# Designing a minibinder against ferrous iron transport protein A

The target is ferrous iron transport protein A from Pseudomonadota, a small protein associated with bacterial iron uptake.

Target sequence: MLLTNLPLLHSGVIDHVQARSAQDMVARRLSELGFVPGEPVRVVALGPVGHDPMAVEIGFTRFALRRAEAERIVLRQAGATPAPSTPPLEVAA

Its binding site spans a helical face, where hydrophobic side chains lie among charged ones, and a neighboring patch of strands and loops. The binder is a helical protein of 91 residues.

Starting design: QSLSPEEEERLMLVELDIQKIASSVYQKEGIKAAVRIGFKIAPSYVKKYGVNPKLAKPELKYFLPIYFQWVVPGKSEKAKKELEEGIKEVQ

Predicted structure:
């Protein structure tokens, strides 16, 4: 399951960041920012145009990811559940 | 004229690096400071990664306000007003 398929306000657990090539610096940067195996991730907002970018939360940090970035992040299938809710963040468009 | 696939990936690096710096500034100094530094450093990161600035500038003008809106905690009207003021100041 890819992070792009995780519904709004749902959480998953990162399995790995999938590099698109041996020299994929975007994949490396995502790992350096904390997108690592076992890290919980939550979708907290979706962008105004085509759900791009999307807001995700790891730990106490929020990132805006482009679709191509989110497509690199592979989630573990078992245990993806809705997070205990606060309402979604509003997006200024 | 559009970004090549290679330039799109470099722009993603620009965006990720700006977010790392801006989130740190947000934690220490609040949203206005984070917005200010994010837009201030953007041209140097565009140059660092070799993205055409004519193409990168409109992309970052779209992306960064969206990112900053998401960093603001909750729906506080004070924080929304500070964000709007910060965006207006840098644009």
């Amino acid at each position: 399951m890819l992070l792009t398929n995780l519904p709004l306000l749902h959480s998953g657990v990162i399995d790995h960041v999938q590099a698109r090539s041996a020299q994929d610096m975007v994949a490396r940067r995502l790992s350096e920012l904390g997108f690592v195996p076992g890290e919980p991730v939550r979708v907290v907002a979706l962008g105004p145009v085509g759900h791009d970018p999307m807001a995700v939360e790891i730990g106490f940090t929020r990132f805006a990811l482009r679709r191509a970035e989110a497509e690199r992040i592979v989630l573990r299938q078992a245990g993806a559940t809705p997070a205990p809710s606060t309402p979604p963040l509003e997006v200024a468009a | 004229q559009s970004l090549s696939p290679e330039e799109e990936e470099r722009l993603m690096l620009v965006e990720l690096d700006i977010q790392k710096i801006a989130s740190s500034v947000y934690q220490k100094e609040g949203i206005k400071a984070a917005v200010r530094i994010g837009f201030k450093i953007a041209p140097s990161y565009v140059k660092k990664y070799g993205v055409n600035p004519k193409l990168a500038k409109p992309e970052l003008k779209y992306f960064l306000p969206i990112y900053f809106q998401w960093v603001v905690p909750g729906k506080s009207e004070k924080a929304k007003k500070e964000l709007e003021e910060g965006i207006k100041e840098v644009q």

Every structure and outcome here comes from computation, and none from a binding measurement. Each candidate carries one or more swaps in the binder and is compared with the current lead, which at first is the starting design.

## The binder's first and third helices

What happens with L16Y/I66D/Y67Q? Binder Leu16 nestles among target Arg29, Leu30, Leu33 and Glu69, while binder Ile66 meets target Pro48 and Pro53, and binder Tyr67 meets target Ala64. Predicted affinity is much lower, and the candidate cannot be placed reliably on the target. Making several hydrophobic contacts more polar may be responsible, but no single swap can be blamed.

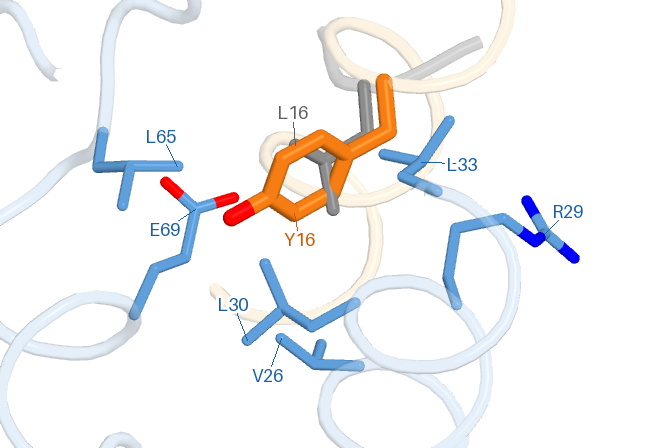
L16Y is overlaid on the earlier design's pose near target Arg29, Leu30, Leu33 and Glu69, with the old side chain gray, the new one orange and target residues blue. Here and below, any dashes link polar atoms that lie close in one sampled model; the text follows the consensus of the predictions, so the two can differ.

How does K54E fare? Lys54, in the binder's third helix, has no lasting contact with the target. Predicted affinity is essentially unchanged. The glutamate also stays clear, so the charge reversal is probably too remote to matter.

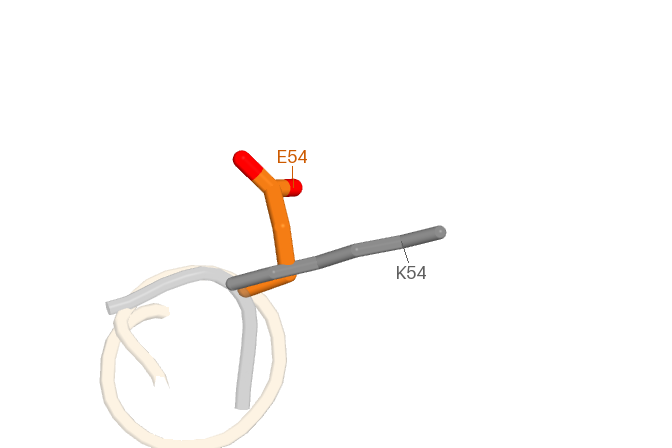
K54E is shown with no target residue near enough to draw.

What does Q69W do? Binder Gln69, in the same helix, makes no consistent target contact. The swap leaves predicted affinity about where it was. Tryptophan finds no stable partner, and binder Tyr62 and Ile66 lose contacts with the target loop spanning Pro48 to Pro53, which suggests those contacts are dispensable.

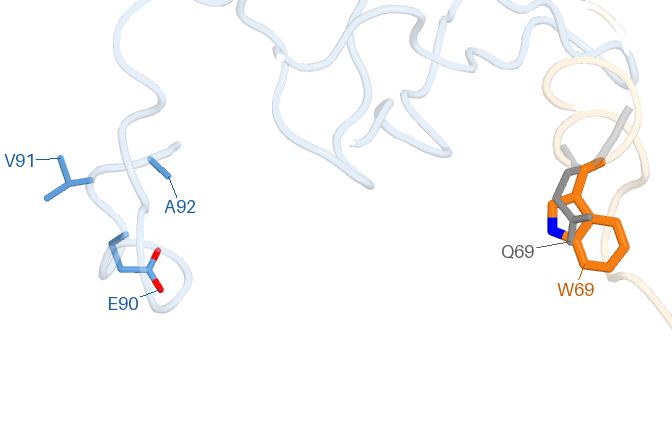
Q69W is shown with target Glu90, Val91 and Ala92.

What follows from L16F/Q69I/W70F? Alongside binder Leu16 on the helical face and the uninvolved Gln69, this changes Trp70, which covers target Ala45, Leu46, Gly47, Pro53, Met54, Ala55 and Ala64. Predicted affinity is far lower. Binder Phe70 retains only the alanines and a backbone hydrogen bond to target Arg62. Binder Phe16 additionally reaches target Leu65, but binder Lys20 and Tyr49 lose hold of target Leu33 and Arg29. Crowding at position 16 and thinner coverage at 70 are both plausible causes.

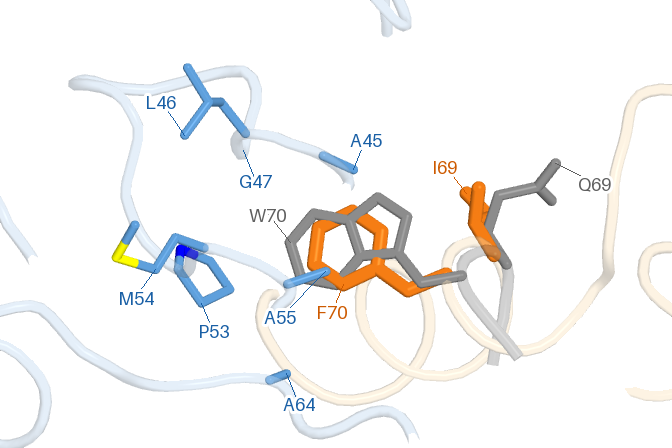
W70F and Q69I are shown with target Ala45, Leu46, Gly47, Pro53, Met54, Ala55 and Ala64.

Where does Y67W/K75S/K80R lead? Binder Tyr67 rests against target Ala64, while the lysines, in a loop and the fourth helix, have no regular partners on the target. Predicted affinity hardly moves. Binder Trp67 keeps the Ala64 contact, reaches target Phe63 and hydrogen-bonds to the backbone of target Arg62, while the other new residues stay unengaged. A larger ring seems to fit here, without an evident benefit.

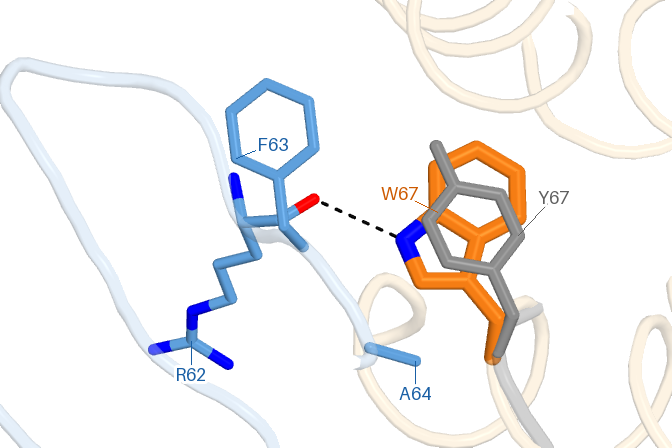
Y67W is shown with target Arg62, Phe63 and Ala64.

## The target's helical face and the surface around Ala64

What is the effect of L13K? Leu13, in the binder's first helix, lies against target Met25, Val26 and Arg29. This single swap makes predicted affinity much lower. Lysine keeps only Met25, probably because a positive charge is a poor fit for a hydrophobic patch bordered by arginine.

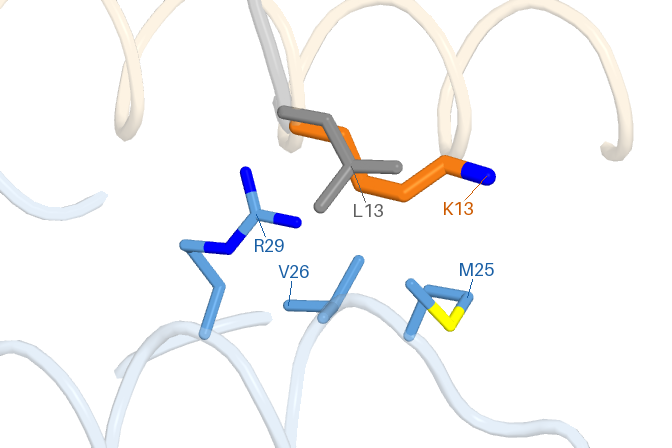
L13K is shown with target Met25, Val26 and Arg29.

How does Y67T compare? It replaces the binder ring that rests against target Ala64. Predicted affinity is lower. Threonine still touches Ala64, but binder Met12, Tyr62 and Ile66 each lose a contact. The larger residue may help seat the binder as a whole.

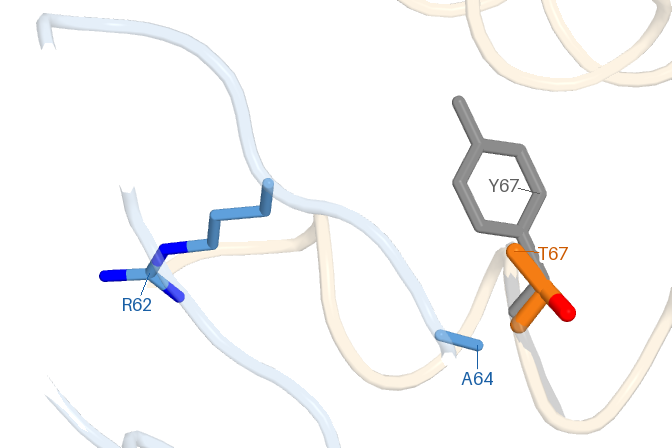
Y67T is shown with target Arg62 and Ala64.

What comes of M12E/Q19F/Q69N? Binder Met12 touches target Val26, Arg66, Ala68 and Glu69, binder Gln19 hydrogen-bonds to the backbone of target Ala64, and binder Gln69 is unengaged. The candidate's predicted affinity is far lower. Binder Glu12 forms a salt bridge with target Arg72, but gives up most of methionine's packing and sits beside the negative Glu69. Binder Phe19 contacts target Phe63 and Ala64 but cannot make the side-chain hydrogen bond. Either swap could account for the loss.

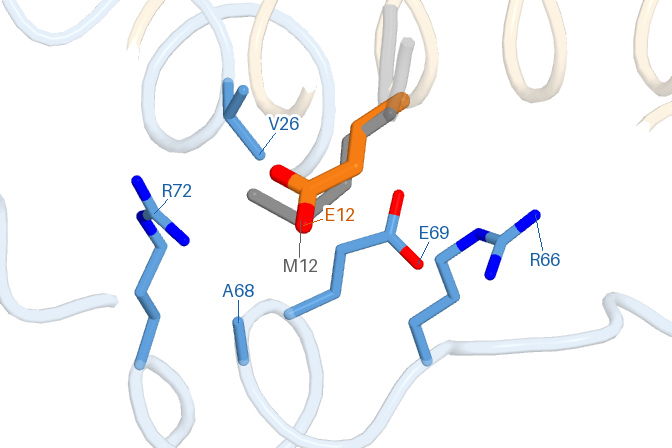
M12E is shown with target Val26, Arg66, Ala68, Glu69 and Arg72.

What does F63V change? Phe63, in the binder's third helix, lies across target Pro53 and Ala64. With valine, predicted affinity is lower. The new side chain merely grazes target Arg66 and is probably too short to cover the surface the ring did.

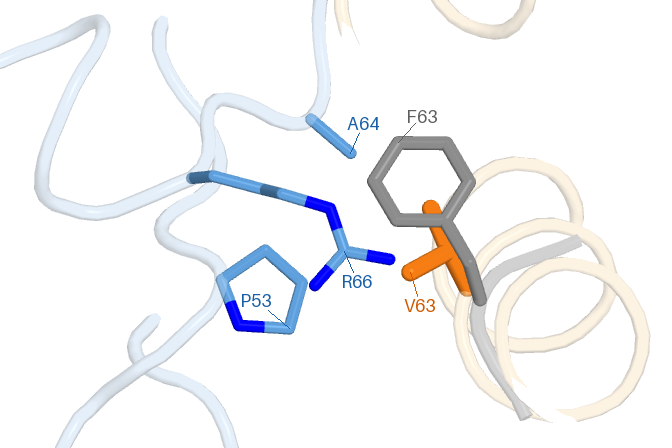
F63V is shown with target Pro53, Ala64 and Arg66.

And Y67E? This puts an acid where binder Tyr67 meets target Ala64. Predicted affinity comes out much lower. Glutamate still reaches Ala64, but binder Phe63 no longer does, and binder Tyr62 leaves the target loop. Together with the threonine and tryptophan candidates, this suggests that position 67 prefers a large aromatic residue and tolerates a negative charge poorly.

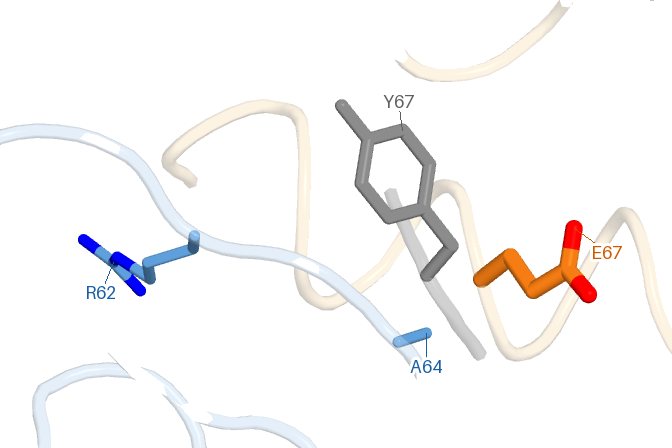
Y67E is shown with target Arg62 and Ala64.

## The target's strands and the loop around Pro53

How does L16F/P58A/W70M turn out? Binder Leu16 sits against the helical face, Pro58 has no persistent target contact, and Trp70 spreads over the strands and loop. Predicted affinity is lower than the current lead's. Binder Phe16 again adds target Leu65, while binder Met70 covers only target Ala45, Pro53 and Ala55. Both candidates with L16F lose ground, but both also alter position 70, so the cause is unresolved.

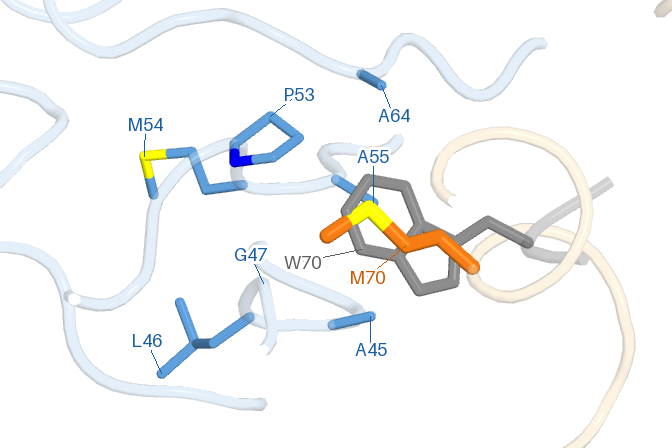
W70M is shown with target Ala45, Leu46, Gly47, Pro53, Met54, Ala55 and Ala64.

What happens with Y62E? Binder Tyr62 leans on target Pro53 and hydrogen-bonds to the backbone of target Asp52. Predicted affinity is higher, and this candidate becomes the current lead, carrying Y62E forward. The glutamate makes no lasting target contact, and binder Ile66 loses target Pro48. The contacts do not explain the gain.

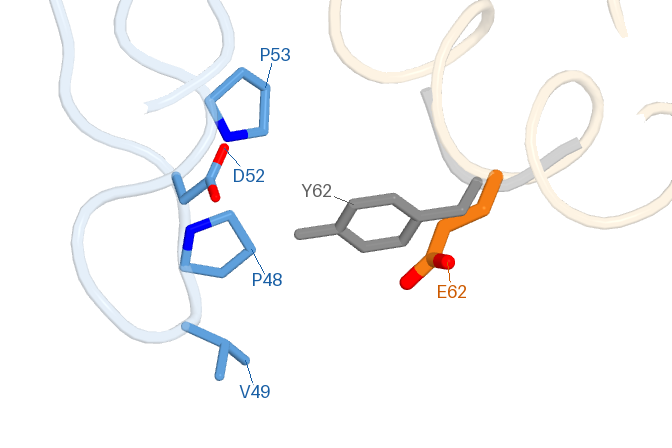
Y62E is shown with target Pro48, Val49, Asp52 and Pro53.

What difference does I66L make? In the current lead, binder Ile66 only brushes target Pro53. There is no appreciable change in predicted affinity, and the swap is not kept. Leucine settles against both Pro48 and Pro53, again suggesting that extra contact with this loop counts for little.

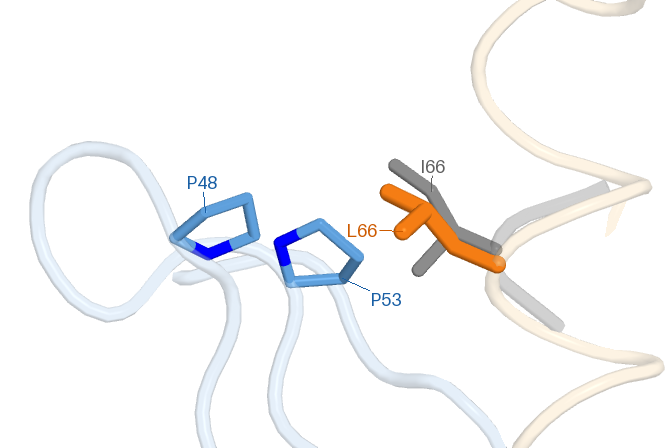
I66L is shown with target Pro48 and Pro53.

How does S44E/E59Y/F63W perform? Binder Ser44, in the second helix, is off the interface. Binder Glu59 forms a salt bridge with target Arg66, and binder Phe63 now touches target Pro53, Ala64 and Arg66. Together the swaps give lower predicted affinity. Binder Tyr59 only skims Arg66, Trp63 keeps just Ala64, and Glu44 stays out of contact. The lost charge pair or a poorer ring fit could be responsible.

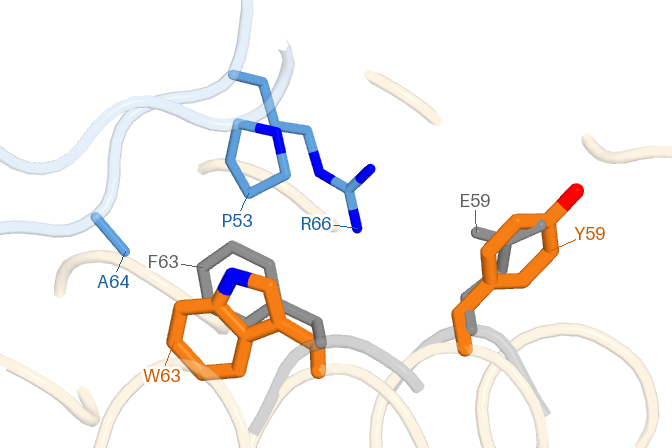
F63W and E59Y are shown with target Pro53, Ala64 and Arg66.

What about F68M/W70M/P73K? Binder Trp70 covers the patch around target Ala45 and Ala55, whereas Phe68 and the loop residue Pro73 have no stable target contacts. Predicted affinity is higher, and all three swaps join Y62E in the current lead. Binder Met70 touches target Ala45, Leu46, Pro53 and Ala55 and keeps the backbone hydrogen bond to target Arg62, while Met68 stays unengaged.

Binder Val71 and Lys73 add backbone hydrogen bonds to Arg62, although binder Lys75 now brings a positive charge near it. Unlike proline, lysine has a backbone NH and more freedom to bend, which may let the loop settle there. No swap is tested alone, and W70M also appeared in a weaker-predicted candidate, so the credit belongs to the combination.

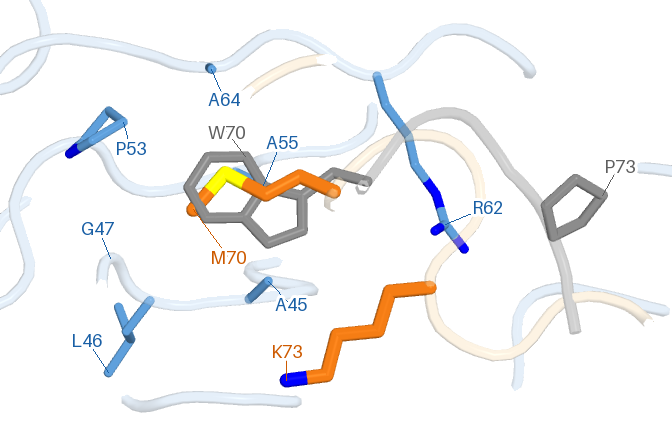
W70M and P73K are shown with target Ala45, Leu46, Gly47, Pro53, Ala55, Arg62 and Ala64.

## Around target Arg29 and Leu33

What does K20R bring? Lys20, in the binder's first helix, lies against target Leu33. Predicted affinity stays about level, so the current lead stands. Arginine keeps that contact while approaching the positive Arg29 of the target. Either long side chain seems able to cover the leucine.

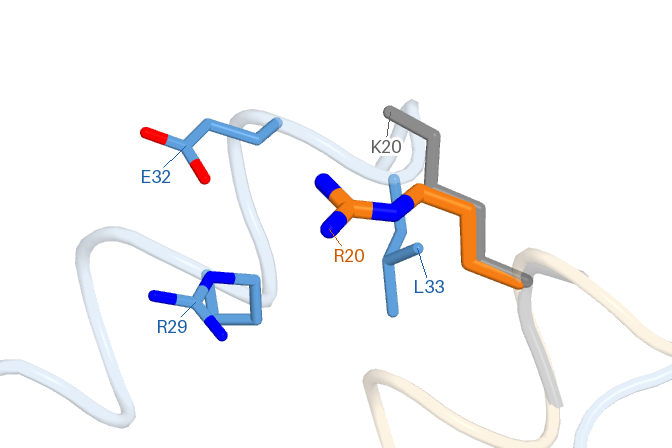
K20R is shown with target Arg29, Glu32 and Leu33.

What results from L13S/L16N/Y49R? The binder's two leucines cover the helical face from target Met25 to Leu33, and binder Tyr49 hydrogen-bonds to target Arg29. Predicted affinity is much lower. Binder Ser13 makes only glancing contact, Asn16 keeps target Leu33 and hydrogen-bonds to target Glu69, and Arg49 sets a positive charge beside Arg29. Lost hydrophobic packing and repulsion probably outweigh the new bond.

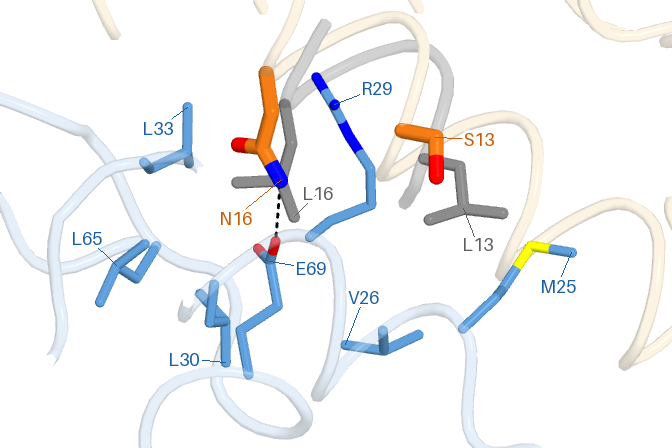
L16N and L13S are shown with target Met25, Val26, Arg29, Leu30, Leu33, Leu65 and Glu69.

How does L13F/Q19M/F63Y fare? Binder Leu13 touches target Met25, Val26 and Arg29, Gln19 hydrogen-bonds to target Ala64, and Phe63 lies against target Pro53 and Ala64. Predicted affinity is far lower, and no dependable bound arrangement emerges. Added bulk or the loss of glutamine's hydrogen-bonding group may be at fault, but there are no reliable contacts to judge by.

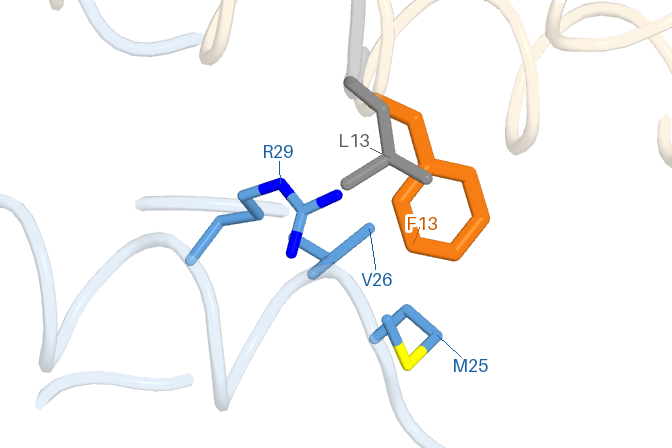
L13F is shown with target Met25, Val26 and Arg29.

## What this target wants from a binder

The best design overall carries Y62E/F68M/W70M/P73K. Its predicted affinity is much higher than the starting design's, and its interface is modelled with confidence.

Final design: QSLSPEEEERLMLVELDIQKIASSVYQKEGIKAAVRIGFKIAPSYVKKYGVNPKLAKPELKEFLPIYMQMVVKGKSEKAKKELEEGIKEVQ

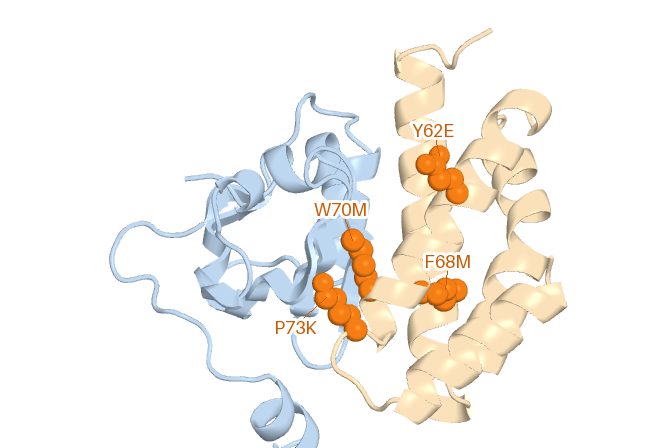
The final complex is shown with the target pale blue, the binder pale orange and the side chains that differ from the start as orange spheres.

On the target's helical face, the predictions favor hydrophobic side chains of moderate size: binder Met12, Leu13 and Leu16. The evidence is most direct for Leu13, as the others change only in combinations. Polar contacts surround them, with binder Asp17 and Tyr49 engaging target Arg29, and binder Glu9 and Glu15 pairing with target Arg72 and Arg66.

Around target Ala64, the predictions favor binder Phe63, a large aromatic residue at 67, and Gln19 with its hydrogen bond to the target's backbone. On the strands, they favor binder Met70 in combination with Met68 and Lys73, with the binder's backbone hydrogen-bonding to target Arg62. Glutamate is preferred to tyrosine at binder position 62, for reasons that remain unclear.

The predictions argue against lysine at binder position 13, an acid at 67, and small side chains at 63 or 67. Combinations that make the hydrophobic contacts polar also fare poorly, and additional contacts alone do not reliably raise predicted affinity.